Biochemist: A phenylalanine sits between an aspartate and a valine in a glycine-rich loop of our target, a TfoX N-terminal domain-containing protein from the FCB group of bacteria. The binder is an 82-residue miniprotein.

The target sequence is: MAKIKTEALIAELEEAASQLGLKVIYEKGDFVGGYCILRAEKLIVINKRFDLRHRASTLARSLAEVGIENLFLKPAVRSFIEEEMETANENTRNKRTES

The starting binder is: SDADYKQEFFELEVPLEDGGETATFLLILSENKKEPTPKVYIKRLDKYASEISDDEIKKLAKKFMKEEKGIDVSAYVFSDDD

Structure prediction before any mutation:
Amino acid sequence: MAKIKTEALIAELEEAASQLGLKVIYEKGDFVGGYCILRAEKLIVINKRFDLRHRASTLARSLAEVGIENLFLKPAVRSFIEEEMETANENTRNKRTES
Amino acid sequence: SDADYKQEFFELEVPLEDGGETATFLLILSENKKEPTPKVYIKRLDKYASEISDDEIKKLAKKFMKEEKGIDVSAYVFSDDD
């Protein structure tokens, strides 16, 4: 997959976040990141330590937690978010069965 | 992996003495069980947050976490961005 495609995907995911009233915060550190709700704001925290593909995955999973049913999204972007949500659900199922 | 982390997010609001404005910060608490040095990251969320120095916000964050959240972060490593 081309780097330009991933950068464009991130821009679309950031736009989706903006449409939902979410603020995307970039920070570098030893943490995972993700969606959080604070008193004044709803945020997606993205860790700059990760490459662009991981950042897109975190953005997509965060958007899925909020819900994208009422957004107009390009089909490829919606598919990406839905695929990331399914992958996250499968990982959760696998962790349960390994205990 | 993500399962090795415990992370928490908090909002710290600091009223500025003049003008009635409020500076807002995100606190990221992170503990990696494979590297047992807990860390705090502080991110400025608005333009008013520039009014408070790095040293002062670290002091305020420690006080806030202890007094409001009951978490003693005095032994945590406070890492600023690169």

Structural biologist: That phenylalanine is the target's Phe31. Three binder strands meet its loop and the neighbouring strands. None of these binders has been made or tested; structures and binding effects alike are computed.

Biochemist: Each trial alters the working design, the best binder so far. Are arginine in place of Lys43 and glutamine in place of Leu45 deleterious to binding?

Structural biologist: Yes, they are predicted to be deleterious. Lys43 forms a salt bridge with the target's Glu27, and both original residues lie against its Ile25. The variant has no reliable docked position. Arginine keeps the charge, so shape or lost hydrophobic contact may matter.

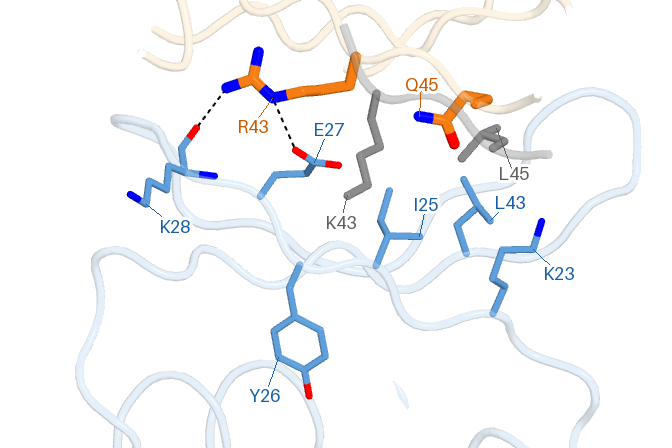
Arginine in place of Lys43 and glutamine in place of Leu45 near target Ile25 and Glu27, with old side chains gray, new ones orange and target residues blue. These views use one predicted model apiece and draw its polar contacts as dashes; the text counts only contacts that most of the models share.

Biochemist: Assume leucine in place of Gln7 and isoleucine in place of Phe9. Is binding predicted to drop?

Structural biologist: Yes, steeply. Gln7 hydrogen-bonds to the target's backbone at Val32 and Gly33, while Phe9 covers its Gly33, Cys36 and Val45. The new arrangement is uncertain, but leucine's side chain cannot hydrogen-bond, and isoleucine lacks the broad ring.

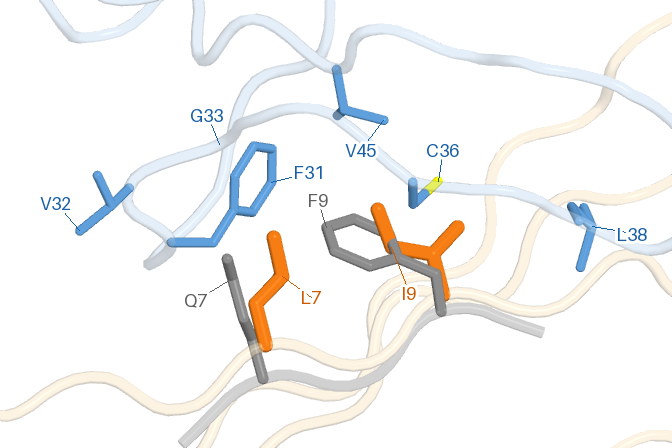
Leucine in place of Gln7 and isoleucine in place of Phe9, near target Val32, Gly33, Cys36 and Val45.

Biochemist: How do alanine in place of Gln7 and lysine in place of Glu35 alter recognition of the target?

Structural biologist: Predicted recognition worsens greatly, with no convincing complex. Lysine should relieve the repulsion between Glu35 and the target's Asp30, but any benefit may be outweighed by losing glutamine's hydrogen bonds.

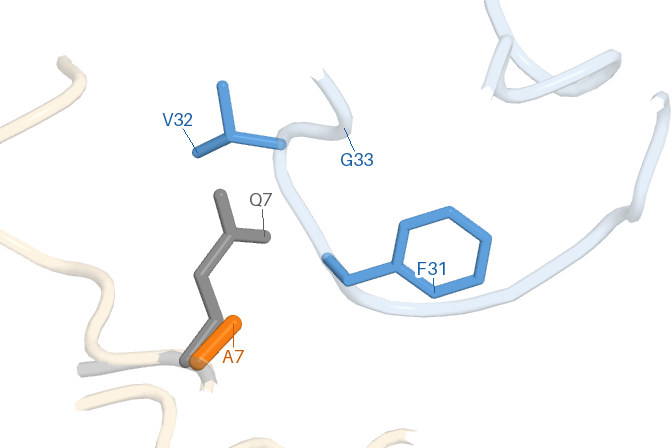
Alanine in place of Gln7, laid onto the earlier pose beside target Phe31, Val32 and Gly33.

Biochemist: Would serine in place of Gln7 and proline in place of Ser30 harm binding?

Structural biologist: Yes, severe harm is predicted, and the docking becomes doubtful. Ser30 touches the target's Phe31 and hydrogen-bonds to its Asp30 backbone. Proline could distort that binder strand, while serine at position 7 is probably too short to stand in for glutamine.

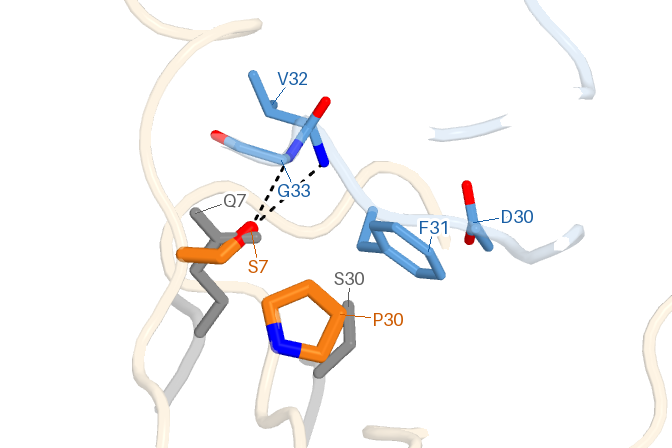
Serine in place of Gln7 and proline in place of Ser30, along target Asp30 to Gly33.

Biochemist: Suppose we have histidine in place of Phe9 and tyrosine in place of Glu35. Does predicted binding fall?

Structural biologist: It falls a long way, and the binder finds no dependable position. Histidine keeps a ring, but a smaller, polar one that may suit the target's Cys36 and Val45 poorly. Again, removing Glu35's charge does not rescue the pair.

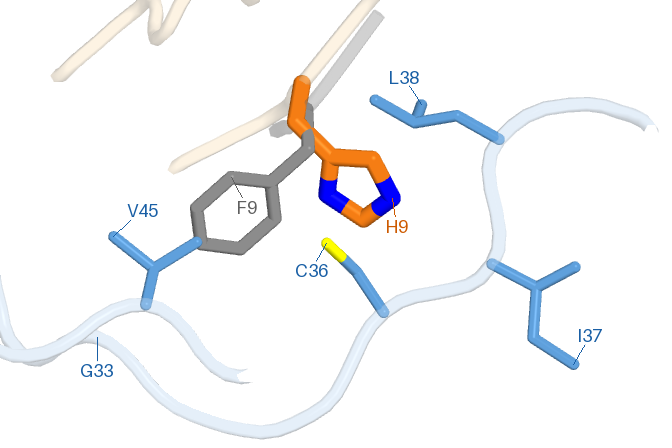
Histidine in place of Phe9, near target Gly33, Cys36 and Val45.

Biochemist: What happens to recognition with arginine in place of Leu26 and asparagine in place of Ser30?

Structural biologist: It is predicted to worsen sharply, leaving the binding geometry unresolved. Leu26 rests on the target's Leu43, a hydrophobic setting ill suited to a charge. Asparagine might also crowd the target loop where the small serine fits.

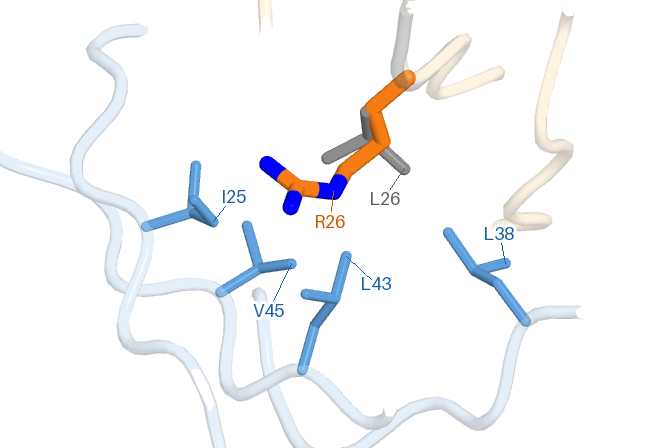
Arginine in place of Leu26, laid onto the earlier pose near target Leu38, Leu43 and Val45.

Biochemist: Are isoleucine in place of Ser30 and serine in place of Tyr41 detrimental?

Structural biologist: Yes, strongly so in the prediction. Tyr41 lies across the target's Gly29, Asp30 and Phe31, and both original residues hydrogen-bond to its Asp30 backbone. No trustworthy complex emerges, plausibly because the replacements remove a ring and a hydroxyl that hold this loop.

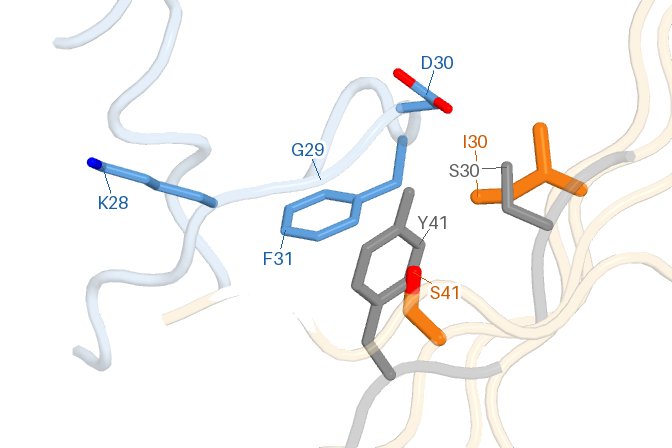
Isoleucine in place of Ser30 and serine in place of Tyr41, beside target Gly29, Asp30 and Phe31.

Biochemist: Assume threonine in place of Phe9 and glutamate in place of Asp81. Is binding expected to drop?

Structural biologist: Yes, heavily, and the binder's placement is unclear. Asp81 only grazes the target's Glu27, and glutamate keeps its charge. I suspect threonine more, since it is too small to cover the target's Cys36 and Val45 as phenylalanine does.

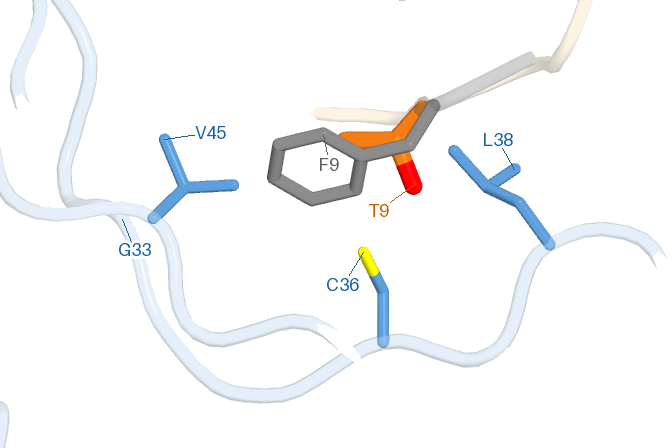
Threonine in place of Phe9, near target Gly33, Cys36 and Val45.

Biochemist: How do tyrosine in place of Glu11 and histidine in place of Lys43 affect recognition?

Structural biologist: Predicted recognition is about unchanged, so the starting binder remains the working design. Tyrosine gives up Glu11's hydrogen bonds to the target backbone at Arg39 and Ala40, but lies against target Leu38, Arg39 and Glu41. Histidine still touches target Ile25 and trades the Glu27 salt bridge for a hydrogen bond. The binder's Phe9 also reaches target Leu38, so gains may offset losses.

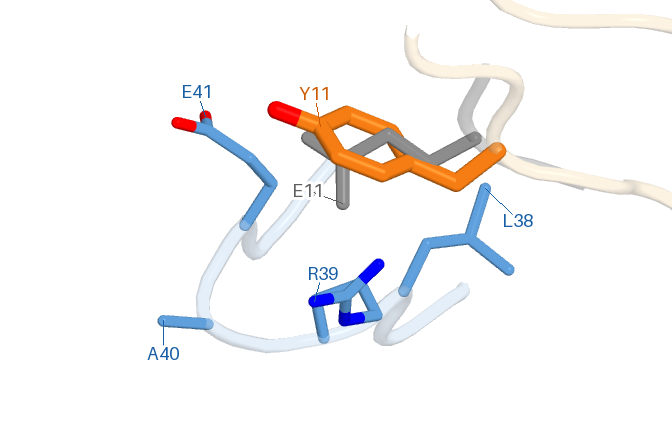
Tyrosine in place of Glu11, beside target Leu38, Arg39 and Glu41.

Biochemist: Do arginine in place of Gln7 and methionine in place of Leu45 impair binding?

Structural biologist: Yes, a large impairment is predicted, with no settled docking. Methionine stays hydrophobic, like the leucine against the target's Ile25. Arginine can donate hydrogen bonds, but may be too long to meet the target's Val32 and Gly33 backbone as glutamine does.

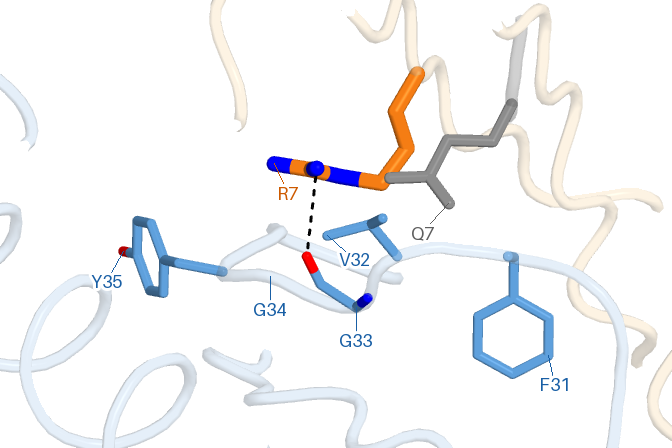
Arginine in place of Gln7, near target Val32, Gly33 and Gly34.

Biochemist: Take lysine in place of the binder's Glu31 and threonine in place of Asp72. Does predicted binding drop?

Structural biologist: No, it rises, and this becomes the working design. Neither position steadily touches the target, before or after. Elsewhere, binder Phe78 settles against target Glu27 and Phe31, and binder Leu26 meets target Leu38. Binder Asp2 loses target Val32, and binder Tyr5 loses target Phe31 and its hydrogen bond to Asp30. Removing acidic residues might suit the target's acidic loop, but the contacts give no direct explanation.

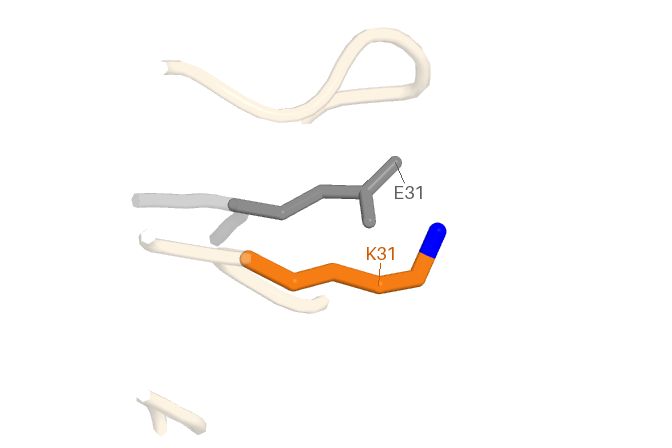
Lysine in place of binder Glu31, with no target residue close enough to draw.

Biochemist: From that design, how do proline in place of Ile28 and lysine in place of Phe78 change recognition?

Structural biologist: It is predicted to become much worse, with no credible bound arrangement. Both original side chains contact the target's Phe31. Proline may disrupt the binder's second strand, and lysine, though it could attract target Glu27, offers no aromatic face.

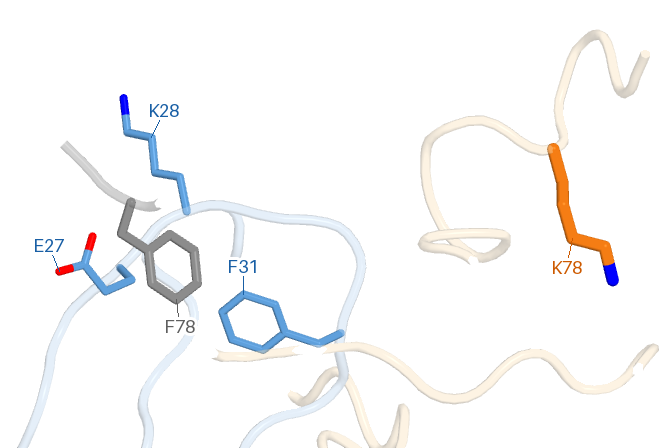
Lysine in place of Phe78, laid onto the earlier pose near target Glu27 and Phe31.

Biochemist: Are lysine in place of Tyr5 and methionine in place of Lys43 deleterious?

Structural biologist: Yes, highly deleterious by prediction, and where the binder sits is uncertain. Tyr5 lies on the target's Asp30 and Val32, while Lys43 pairs with its Glu27. Methionine can form neither that salt bridge nor histidine's hydrogen bond, though losing the tyrosine ring could matter as much.

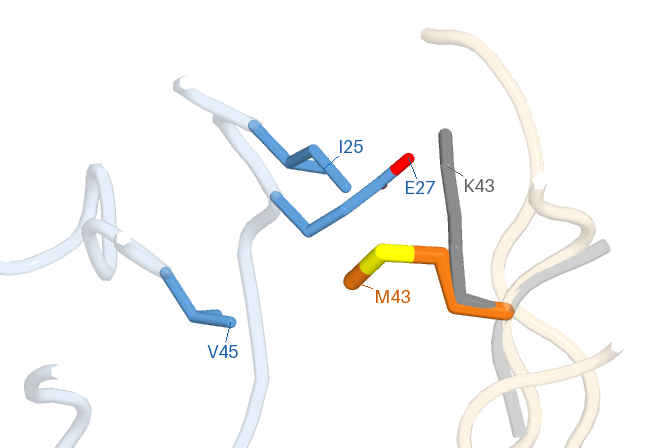
Methionine in place of Lys43, near target Ile25 and Glu27.

Biochemist: Assume alanine in place of Tyr41 and asparagine in place of Phe78. Is binding predicted to weaken?

Structural biologist: Yes, greatly. Alanine only brushes the target's Lys28 and Phe31, and tyrosine's hydrogen bond to its Asp30 backbone is gone. Asparagine hydrogen-bonds to target Glu27 and the Lys28 backbone but leaves Phe31. Those bonds, and a new salt bridge from binder Glu11 to target Arg39, apparently cannot replace the aromatic contacts.

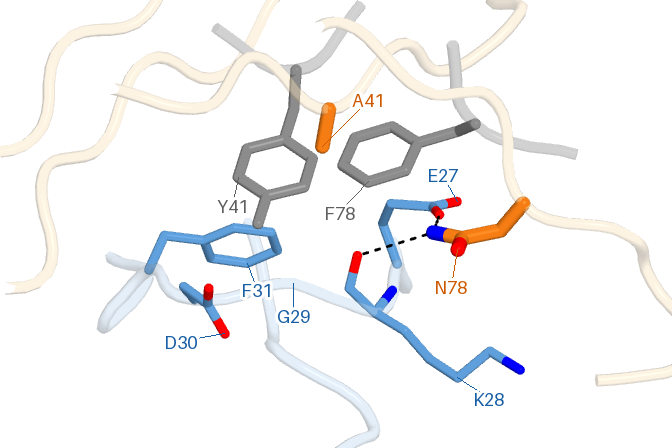
Alanine in place of Tyr41 and asparagine in place of Phe78, along target Glu27 to Phe31.

Biochemist: What do isoleucine in place of Leu26 and glutamate in place of Ser79 do to recognition?

Structural biologist: Predicted recognition deteriorates badly. Isoleucine keeps leucine's contact with target Leu38, and glutamate, like serine, hardly reaches target Glu27. Binder Tyr5 slips off target Val32. Altered branching or the added negative charge could contribute, but these contacts do not explain so large a loss.

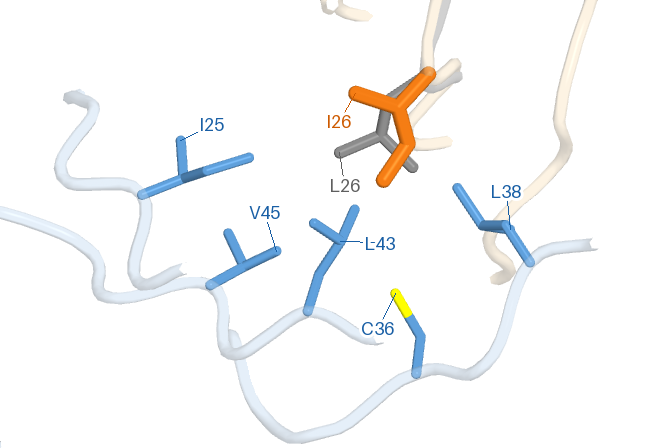
Isoleucine in place of Leu26, near target Leu38, Leu43 and Val45.

Biochemist: Would asparagine in place of Glu13 and leucine in place of Phe78 be harmful?

Structural biologist: Yes, very harmful in the prediction. Glu13's salt bridge to the target's Arg39 dwindles to a faint touch. Leucine keeps target Glu27 but loses Phe31. Either loss could be responsible, and a new hydrogen bond from binder Tyr41 to target Asp30 does not appear to compensate.

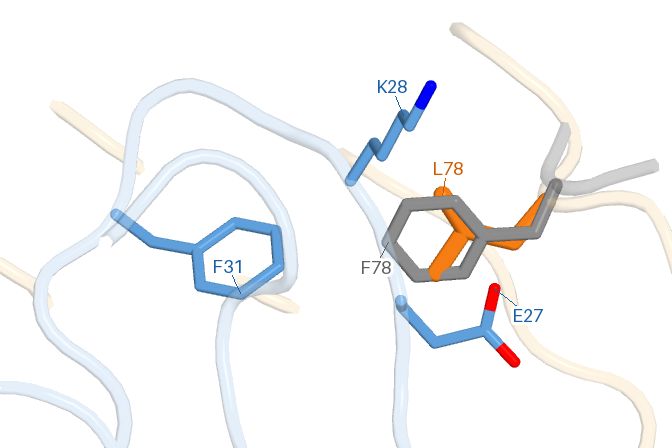
Leucine in place of Phe78, near target Glu27 and Phe31.

Biochemist: Suppose valine in place of Leu45 accompanies leucine in place of Phe78. Does expected binding fall?

Structural biologist: Yes, a long way. Leu45 only skims the target in the working design, whereas valine rests on its Leu38. Binder Asp2 regains target Val32 as binder Tyr5 loses it. Leucine at 78 again misses target Phe31, which suggests, without isolating it, that this position needs the ring.

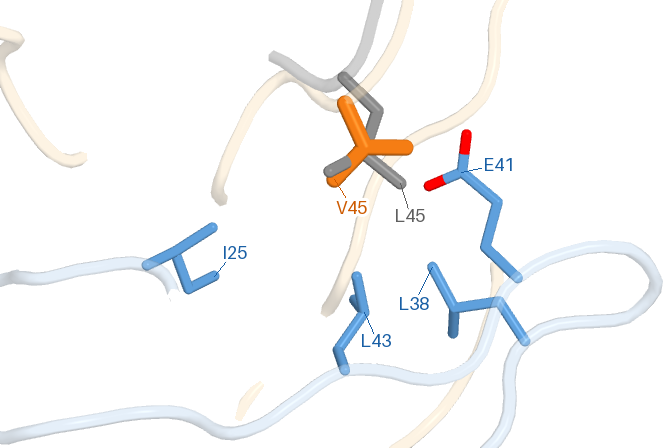
Valine in place of Leu45, near target Ile25, Leu38 and Leu43.

Biochemist: How do glutamine in place of Lys39 and histidine in place of Lys43 alter recognition?

Structural biologist: It is predicted to worsen. The lysines form salt bridges with the target's Asp30 and Glu27, respectively. Glutamine scarcely reaches Asp30, while histidine keeps a hydrogen bond to Glu27, and binder Glu35 no longer sits close to target Asp30. This histidine was tolerated alongside tyrosine at 11, so the cost may come from losing Lys39, or both charges together.

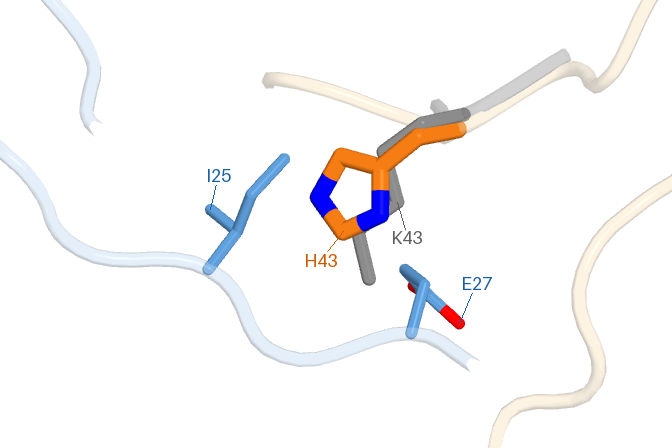
Histidine in place of Lys43, beside target Ile25 and Glu27.

Biochemist: Are tyrosine in place of Leu29 and leucine in place of Ile71 deleterious to binding?

Structural biologist: No, they are predicted to be strongly advantageous, and both are kept. Neither position makes steady target contact in either design. Yet binder Asp2 returns to target Val32, and binder Tyr5 recovers target Phe31 and its hydrogen bond to Asp30. Changed packing within the binder may position its first strand better, but that is an inference, and neither replacement can be credited alone.

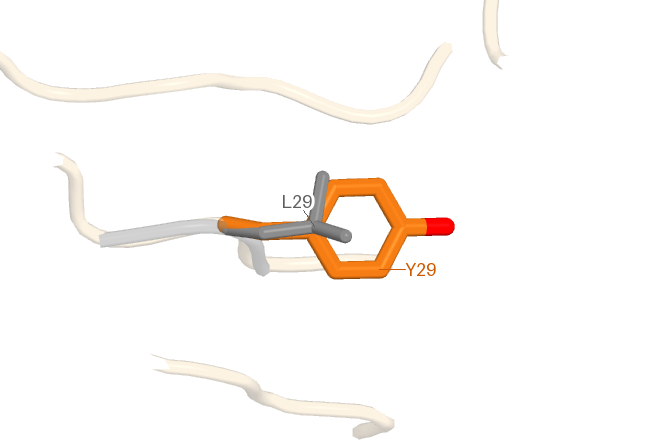
Tyrosine in place of Leu29, with no target residue close enough to draw.

Biochemist: Which design comes out best overall?

Structural biologist: That last one, carrying Tyr29, Lys31, Leu71 and Thr72. It is predicted to bind far better than the start, with a confidently modelled interface.

Its sequence is: SDADYKQEFFELEVPLEDGGETATFLLIYSKNKKEPTPKVYIKRLDKYASEISDDEIKKLAKKFMKEEKGLTVSAYVFSDDD

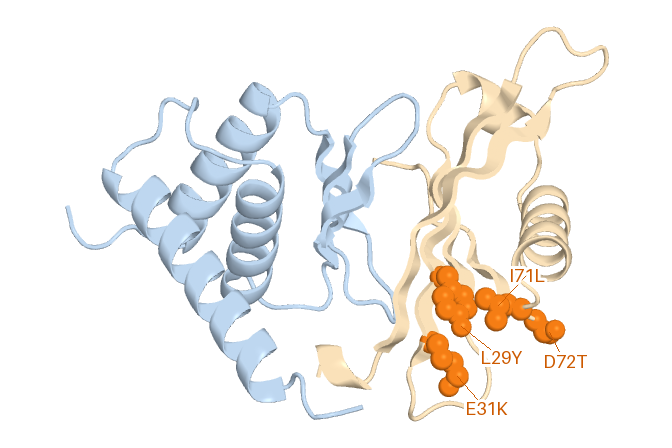
The final complex, with the target pale blue, the binder pale orange and side chains that differ from the start as orange spheres.

Biochemist: So what does this target want from a binder?

Structural biologist: The predictions favor surrounding the target's Phe31 with aromatic side chains at binder positions 5, 41 and 78, supported by Ile28 and a small Ser30. They favor hydrogen bonds to that loop's backbone from binder Gln7, Ser30 and Tyr41. On the adjoining hydrophobic surface, they favor binder Phe9 over target Cys36 and Val45, and binder Leu26 against target Leu38.

Around the edges, they favor complementary charges: binder Lys39 for target Asp30, Lys43 for target Glu27, and Glu11 and Glu13 for target Arg39, although tyrosine at 11 with histidine at 43 is tolerated.

They disfavor shrinking the aromatic residues, replacing Gln7, putting proline in the contacting strands and removing salt bridges without compensation. Every trial pairs replacements, so these individual preferences remain inferences. Both predicted gains come from positions without steady target contact, which favors preserving the contacting side chains while varying the scaffold around them.